Designing an antibody Fv against a Flavobacterium TlpA family reductase

The target is a TlpA family protein disulfide reductase from Flavobacterium, possibly a single domain of the full protein. Its binding site combines exposed β-strands with neighbouring helices and loops.

Target sequence: MFINFWATWCPPCIAEMPSFQNLYANYQDKIIFLFVTTDSFEKANTFMNKENLTLPVYQSITNPPLEMESSTIPATFLIDKQGNIVLAKIGTANWNSDSFRGKLDQLLKK

Starting Fv: VH: QVQLVQSGAEVKKPGSSVKVSCKASGGTFSNYEVSWVRQAPGQGLEWMGGIIPSFDLVNYAQKFQGRVTITADESSAYMELSSLRSEDTAVYYCATDDLFLLIVGFQYWGQGTLVTVSS VL: DIQMTQSPSTLSASVGDRVTITCRASQNIYNSLAWYQQKPGKAPNLLIYKASSLYTGVPSRFSGSGSGTEFTLTISSLQPDDLATYYCQQSYDYNTFGQGTKVEVK

Modelled complex:
């Protein structure tokens, strides 16, 4: 399970979105992706349309679990089948890099 | 395996609100996304929105944004539709997707709740 | 928003016929497509997920194919129990259903 916390007012969040779009396209049938925003759905969907991104967005009703709580975005968590956090990244990354996809493929074999 | 039992049929006046419930019988909504799908008489299926109760995450179809509110607890999910119009007359289904099976589709459906909006 | 267009809207066939139903997405949805069967007065039943995977308990005469923007549900030999309305659904970007295809006996 892949959980990303973002907002439309967050330039570092926006900078990584193309790499997420590519990752989502290749892994959406293998991994659950949750793109979680603090923005209204109207703002988030308008942004997605403007940027030609097709990522489904969730809005949090309450604060996230303490293990995933962050005051800084972007924040990204990879959760295994047992519910363990196996990756936690604060800040921008290239989520479609060969090295990350290789690591992700290894985690999927388990 | 989750069995879904929905609340009974309702008759509403235009401008009012309706709240439909969906209960997980013999289990909880842990590891599930619960969606609401409606079907007007003689018409097709229309997704309204969904919730992941374990994380309190919700999303809505753009058409219903501002009129629909989806909530849940461990064993029940709720959909409230406000500012009802005659076009909202439909059968409302809850449907679930087990997140960890990776079947990307609604495996379990409630029996449906008929909501009739008439003056 | 991703639109899903099914064809035909209504299909008449005889028992034993090969039936095909087509679903077209307005943009690339990869394999994020499911097929459902619905009988009158009943909730839908999942048939196919991920474009071509047969859901548990579904008869093997049902099959799905396609990727990207063009998808097909096939019933290899129509049975009386297969008389229903069929829906495709994309789940790549939120969820959108096709308008449905009603299968009737000739």

All structures and outcomes here are computed, with no measured affinities behind them. Binder residues carry HC (heavy chain) or LC (light chain), and unprefixed residues are the target's. Numbering is sequential along each chain rather than following an antibody scheme. Each step is compared with the parent sequence, the best design so far.

Step 1. HC D56G removes a CDR-H2 aspartate that lies against Ile61, pairs with its backbone and hydrogen-bonds to Thr62. The predicted effect is strongly positive, and the edit is carried forward. Glycine keeps only the backbone hydrogen bond. Holding a charge beside Ile61 may have cost more than the Thr62 bond returned.

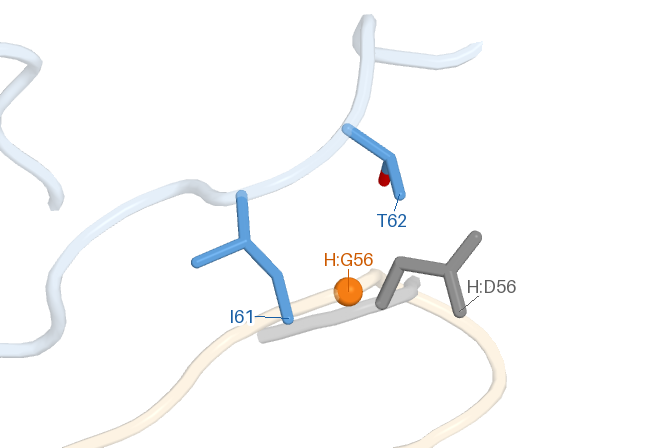
HC D56G near Ile61 and Thr62, with the old side chain gray, the new one orange and target residues blue. Only one of the repeated predictions is pictured each time, with dashes for its possible hydrogen bonds; the discussion ignores those that don't recur across predictions.

Step 2. LC S32E replaces a CDR-L1 serine that hydrogen-bonds to Gln28. By the model, the variant is far less likely to bind, and it is dropped. It cannot be placed reliably on the target. Glutamate may be too long for this spot or repelled by nearby Asp29.

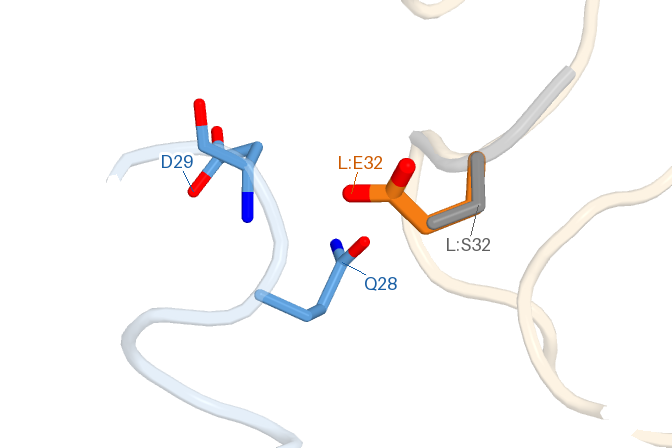
LC S32E overlaid on the parent pose, with Gln28 and Asp29.

Step 3. HC N59W alters a CDR-H2 asparagine that touches Phe41 and Tyr58 and hydrogen-bonds to the Val57 backbone. The variant ranks far lower and is set aside. No dependable complex emerges, plausibly because the indole ring cannot fit between the target's aromatics.

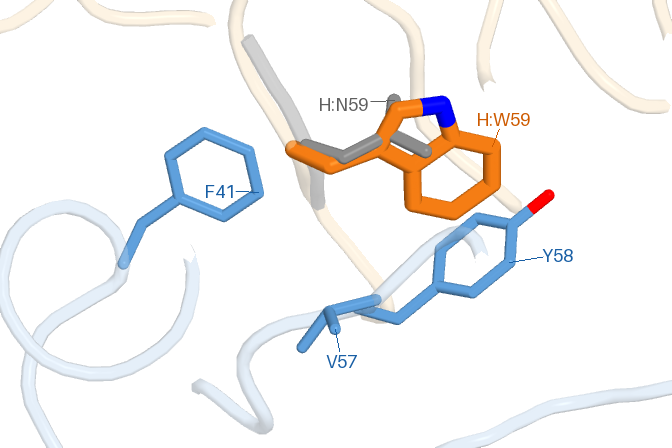
HC N59W overlaid on the parent pose, with Phe41, Val57 and Tyr58.

Step 4. LC D93Y exchanges a CDR-L3 aspartate resting against Thr54. The modelled interaction gets stronger, and the edit joins the parent sequence. Tyrosine spreads across Thr54, Leu55 and Pro56 and hydrogen-bonds to Asn45 and Asn49, while LC Tyr94 loses its packing against Val57. Either the added contact or the removal of charge from this largely nonpolar patch could be responsible.

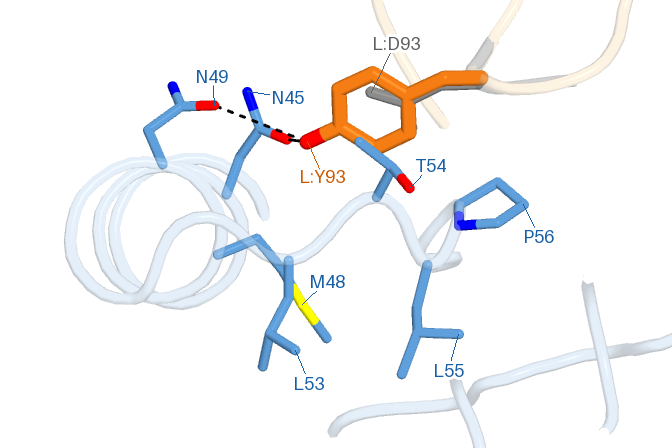
LC D93Y with Asn45, Asn49, Thr54, Leu55 and Pro56.

Step 5. HC G105A adds a methyl group at a CDR-H3 position with no lasting target contact. The ranking hardly moves, so glycine stays. Alanine also remains clear of the target, and HC Phe100 loses touch with Met1 at no evident cost.

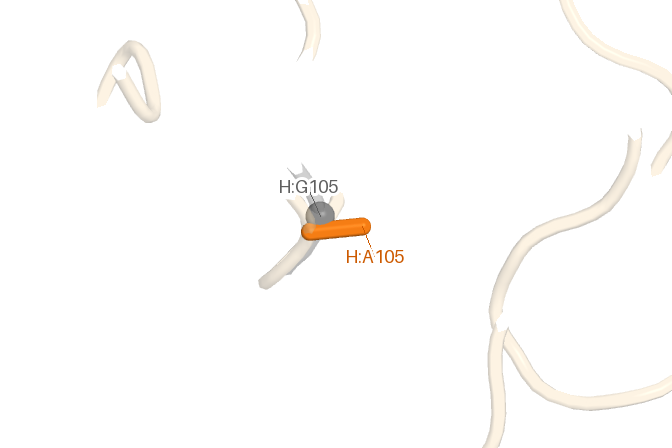
HC G105A, with no target residue close enough to draw.

Step 6. HC N59V revisits the asparagine beside Phe41, Val57 and Tyr58. The predicted effect is neutral, and the parent is retained. Valine touches only Tyr58. HC Leu99 gains contact with Met1, while HC Gln65 releases Glu42 and LC Tyr93 releases Asn49. The hydrogen bond to Val57 appears dispensable with a compact, uncharged replacement.

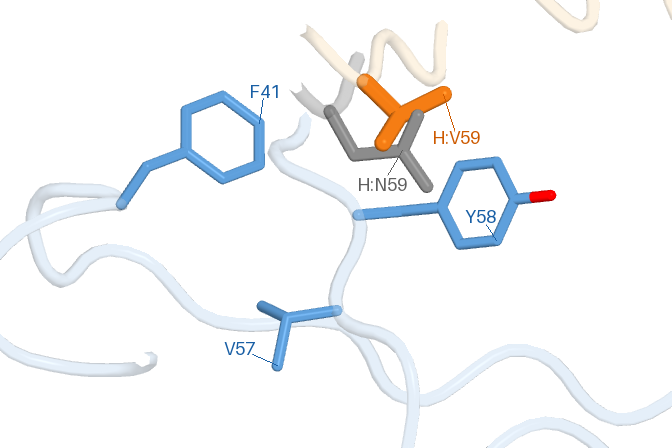
HC N59V with Phe41, Val57 and Tyr58.

Step 7. HC N59Y changes that same asparagine, together with LC Q27N at a CDR-L1 glutamine that grazes Thr54. The pair brings a large predicted loss and is discarded. The model finds no trustworthy binding arrangement. Crowding at HC position 59 would agree with step 3, but the two edits cannot be separated.

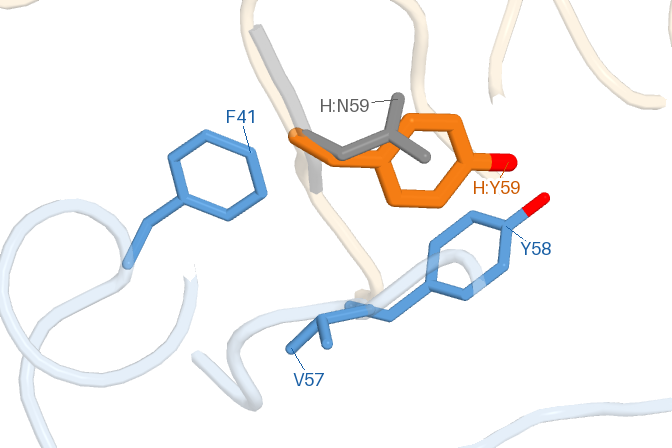
HC N59Y overlaid on the parent pose, with Phe41, Val57 and Tyr58.

Step 8. LC Y94F removes the hydroxyl from a CDR-L3 tyrosine that contacts Phe41, Asn45 and Pro56 and hydrogen-bonds to Asn45 and the Val57 backbone. The variant ranks about level, and tyrosine is kept. Phenylalanine holds only the packing against Phe41 and Asn45. LC Tyr93 also loses Asn49 and Pro56, and HC Phe100 loses Met1. The hydroxyl seems to add little on balance.

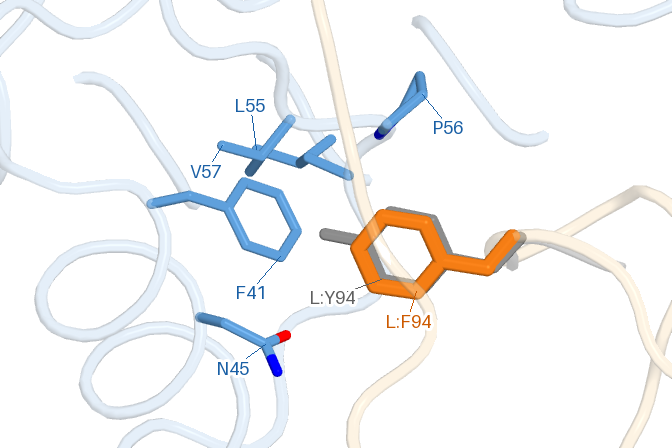
LC Y94F with Phe41, Asn45, Pro56 and Val57.

Step 9. HC E33L replaces a CDR-H1 glutamate that touches and hydrogen-bonds to Tyr58, while HC F100W enlarges a CDR-H3 ring lying on Met1. The result is a predicted gain, and both edits are adopted. Leucine makes no persistent contact, whereas tryptophan covers Met1 and reaches Asp80 and Lys81. HC Leu99 gains Met1, but HC Gln65 loses Glu42, LC Tyr93 loses Asn49 and LC Tyr94 loses Phe41. Wider aromatic coverage, removal of an interfacial charge, or both may explain the gain.

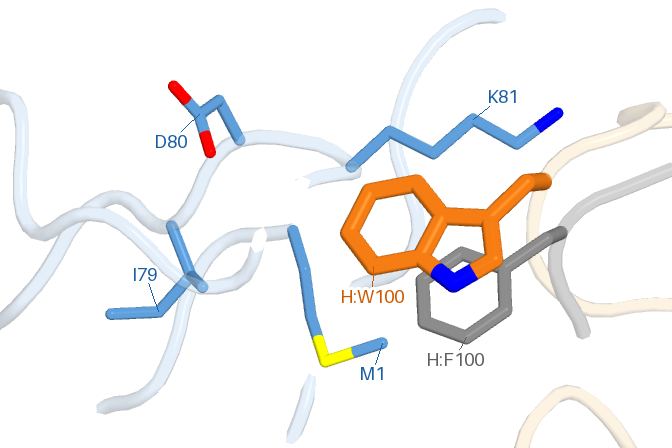
HC F100W with Met1, Ile79, Asp80 and Lys81.

Step 10. HC L102Y swaps a CDR-H3 leucine nestled against Lys30, Ile31 and Ile32. The modelled interaction is essentially unchanged, so leucine remains. Tyrosine keeps Lys30 and Ile31 but not Ile32, and HC Val58 no longer leans on Gln59. This loop apparently accepts a ring without rewarding it.

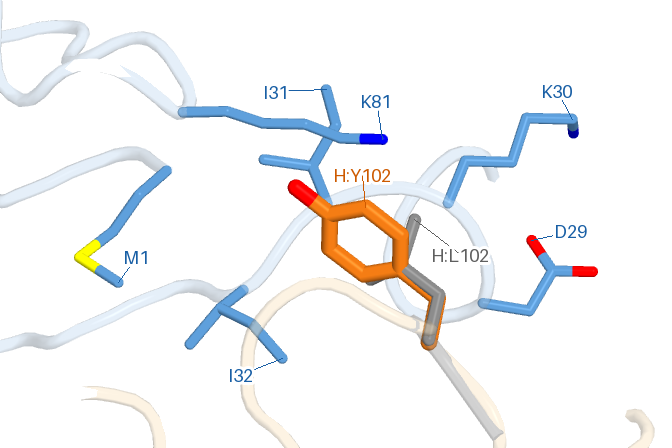
HC L102Y with Lys30, Ile31 and Ile32.

Step 11. HC Q107D introduces a charge at a CDR-H3 position that does not engage the target. There is no clear predicted gain or loss, and the parent stands. Aspartate likewise stays out of the interface, which may be why it is tolerated, and HC Trp100 picks up Ile79.

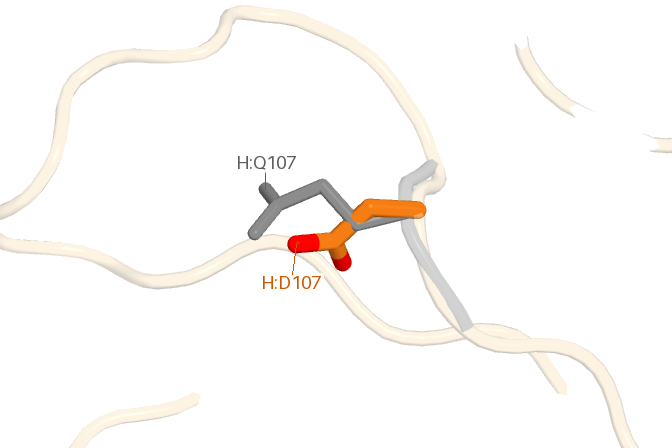
HC Q107D, with no target residue within drawing range.

Step 12. HC F55I replaces the CDR-H2 ring that sits against Met1, Ile3 and Met68. The modelled interaction gets weaker, and the edit is rejected. Isoleucine only brushes Met1, Ile3, Leu34 and Thr62, and HC Leu99 loses Met1. Hydrophobicity alone seems insufficient, as this patch probably needs the reach of a ring.

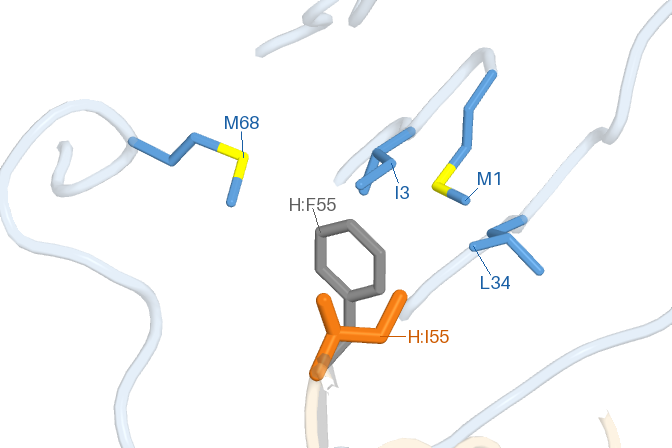
HC F55I with Met1, Ile3, Leu34 and Met68.

Step 13. HC F55P removes the same ring, and HC G56Y changes the glycine paired with the Ile61 backbone. The predicted effect is negative, and neither edit is kept. Proline forms a backbone hydrogen bond to Thr62, and tyrosine preserves the pairing while touching Ile61 and Thr62. Among other shifts, HC Trp100 gains Ile32, while HC Leu57, HC Val58 and HC Leu99 lose packing against Leu34, Gln59 and Met1, respectively. Uncovering the hydrophobic patch would fit step 12, though neither edit is isolated.

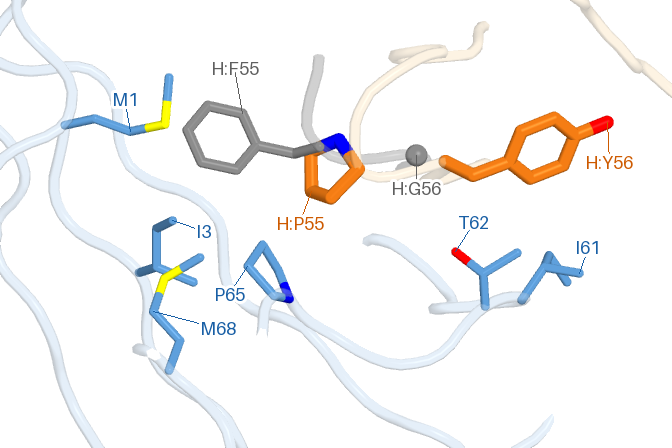
HC F55P and HC G56Y with Met1, Ile3, Ile61, Thr62 and Met68.

Step 14. HC G105A is tried on the current parent, where the glycine still has no stable target contact. The variant ranks about the same and is not adopted. Alanine again touches nothing consistently, suggesting little influence on the interface.

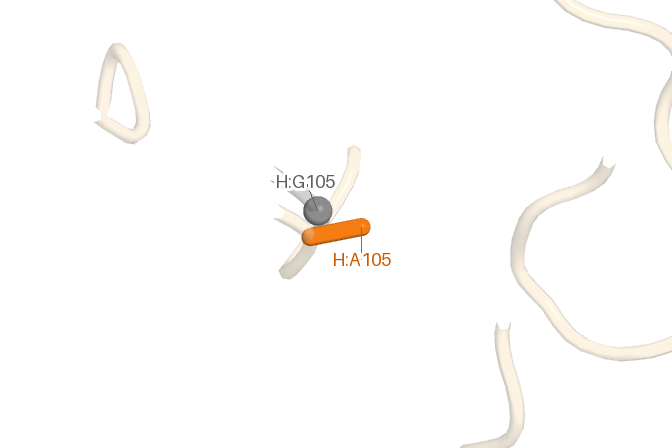
HC G105A, with no target residue near enough to show.

Step 15. LC Y93G strips away the ring lying across Thr54, Leu55 and Pro56. By the model, the variant is about as likely to bind, and tyrosine stays. Glycine only skims Thr54 and Pro56, but LC Gln27 now hydrogen-bonds to Thr54 and LC Tyr92 contacts Ala25. These neighbours may compensate, or step 4 may have owed more to losing aspartate than to gaining a ring.

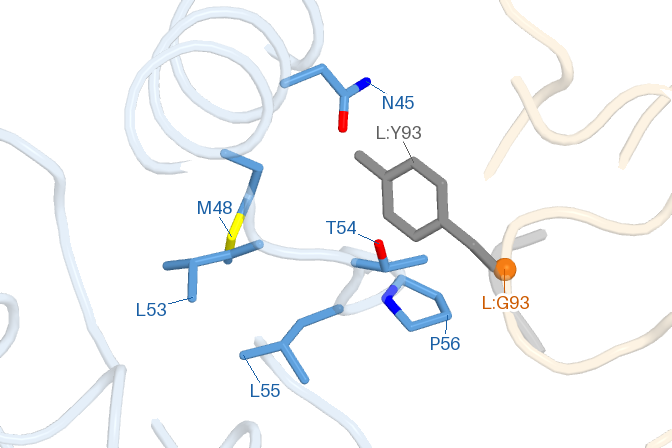
LC Y93G with Thr54, Leu55 and Pro56.

Step 16. HC G56T restores a side chain to the residue paired with the Ile61 backbone. The predicted effect is negligible, so glycine is retained. Threonine keeps the pairing and hydrogen-bonds to Thr62, as aspartate did. This suggests that step 1 reflects removal of the charge rather than a need for glycine.

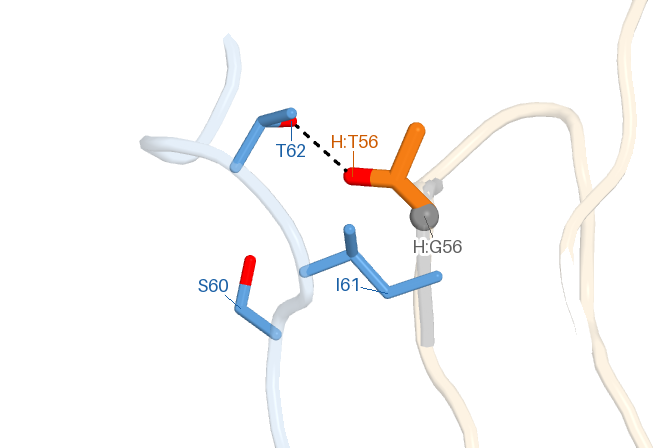
HC G56T with Ser60, Ile61 and Thr62.

Step 17. HC N59D turns the amide beside Phe41, Val57 and Tyr58 into a carboxylate. The predicted effect is strongly negative, and the edit is dropped. The variant settles into no reliable pose. Because size barely changes and valine is tolerated, the likely cause is a negative charge buried near the Val57 carbonyl.

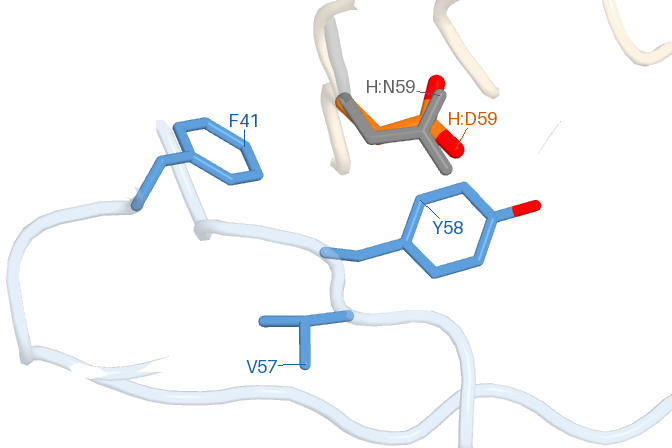
HC N59D overlaid on the parent pose, with Phe41, Val57 and Tyr58.

Step 18. LC Y30W enlarges a CDR-L1 ring that rests on Ala25. The ranking holds steady, and the parent is unchanged. Tryptophan meets the same alanine, so its extra surface apparently goes unused.

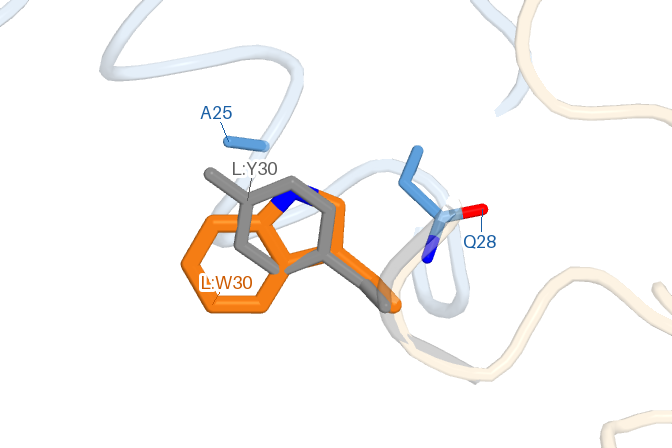
LC Y30W with Ala25 and Gln28.

The best design overall is that of step 9, carrying HC E33L, HC D56G, HC F100W and LC D93Y. It ranks far higher than the starting Fv, and its interface is predicted with confidence.

Final Fv: VH: QVQLVQSGAEVKKPGSSVKVSCKASGGTFSNYLVSWVRQAPGQGLEWMGGIIPSFGLVNYAQKFQGRVTITADESSAYMELSSLRSEDTAVYYCATDDLWLLIVGFQYWGQGTLVTVSS VL: DIQMTQSPSTLSASVGDRVTITCRASQNIYNSLAWYQQKPGKAPNLLIYKASSLYTGVPSRFSGSGSGTEFTLTISSLQPDDLATYYCQQSYYYNTFGQGTKVEVK

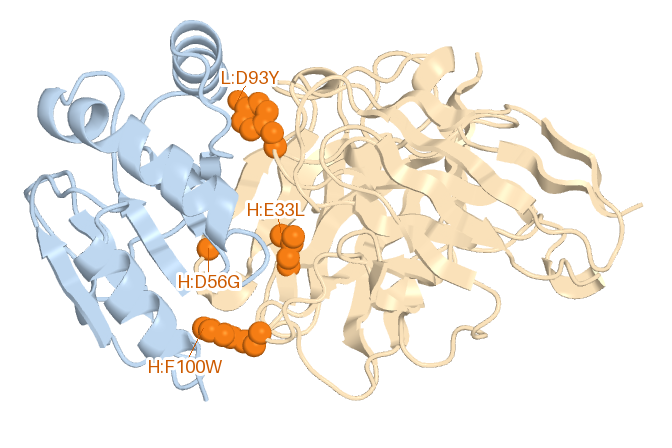
The final complex, with the target pale blue, the binder pale orange and side chains that differ from the start as orange spheres.

The predictions favor a binder anchored by CDR-H2, with HC positions 56 and 58 pairing with the backbone at Ile61 and Gln59. HC Ile52 and HC Leu57 supply nonpolar cover around Leu34 and Tyr58. HC position 55 does best with phenylalanine over Met1, Ile3 and Met68, while HC positions 56 and 59 suit compact, uncharged residues. CDR-H3 presents large hydrophobic side chains to Met1 and the Lys30–Ile32 loop, with HC Trp100 favored as tested alongside HC Leu33.

On the light chain, a small polar residue at LC position 32 suits Gln28. LC Tyr92 engages Gln21 and Tyr24, LC position 93 accepts tyrosine or glycine, and LC position 94 accepts tyrosine or phenylalanine. The predictions argue against bulky rings at HC position 59, losing the ring at HC position 55, and acidic side chains at HC positions 56 and 59 or LC positions 32 and 93.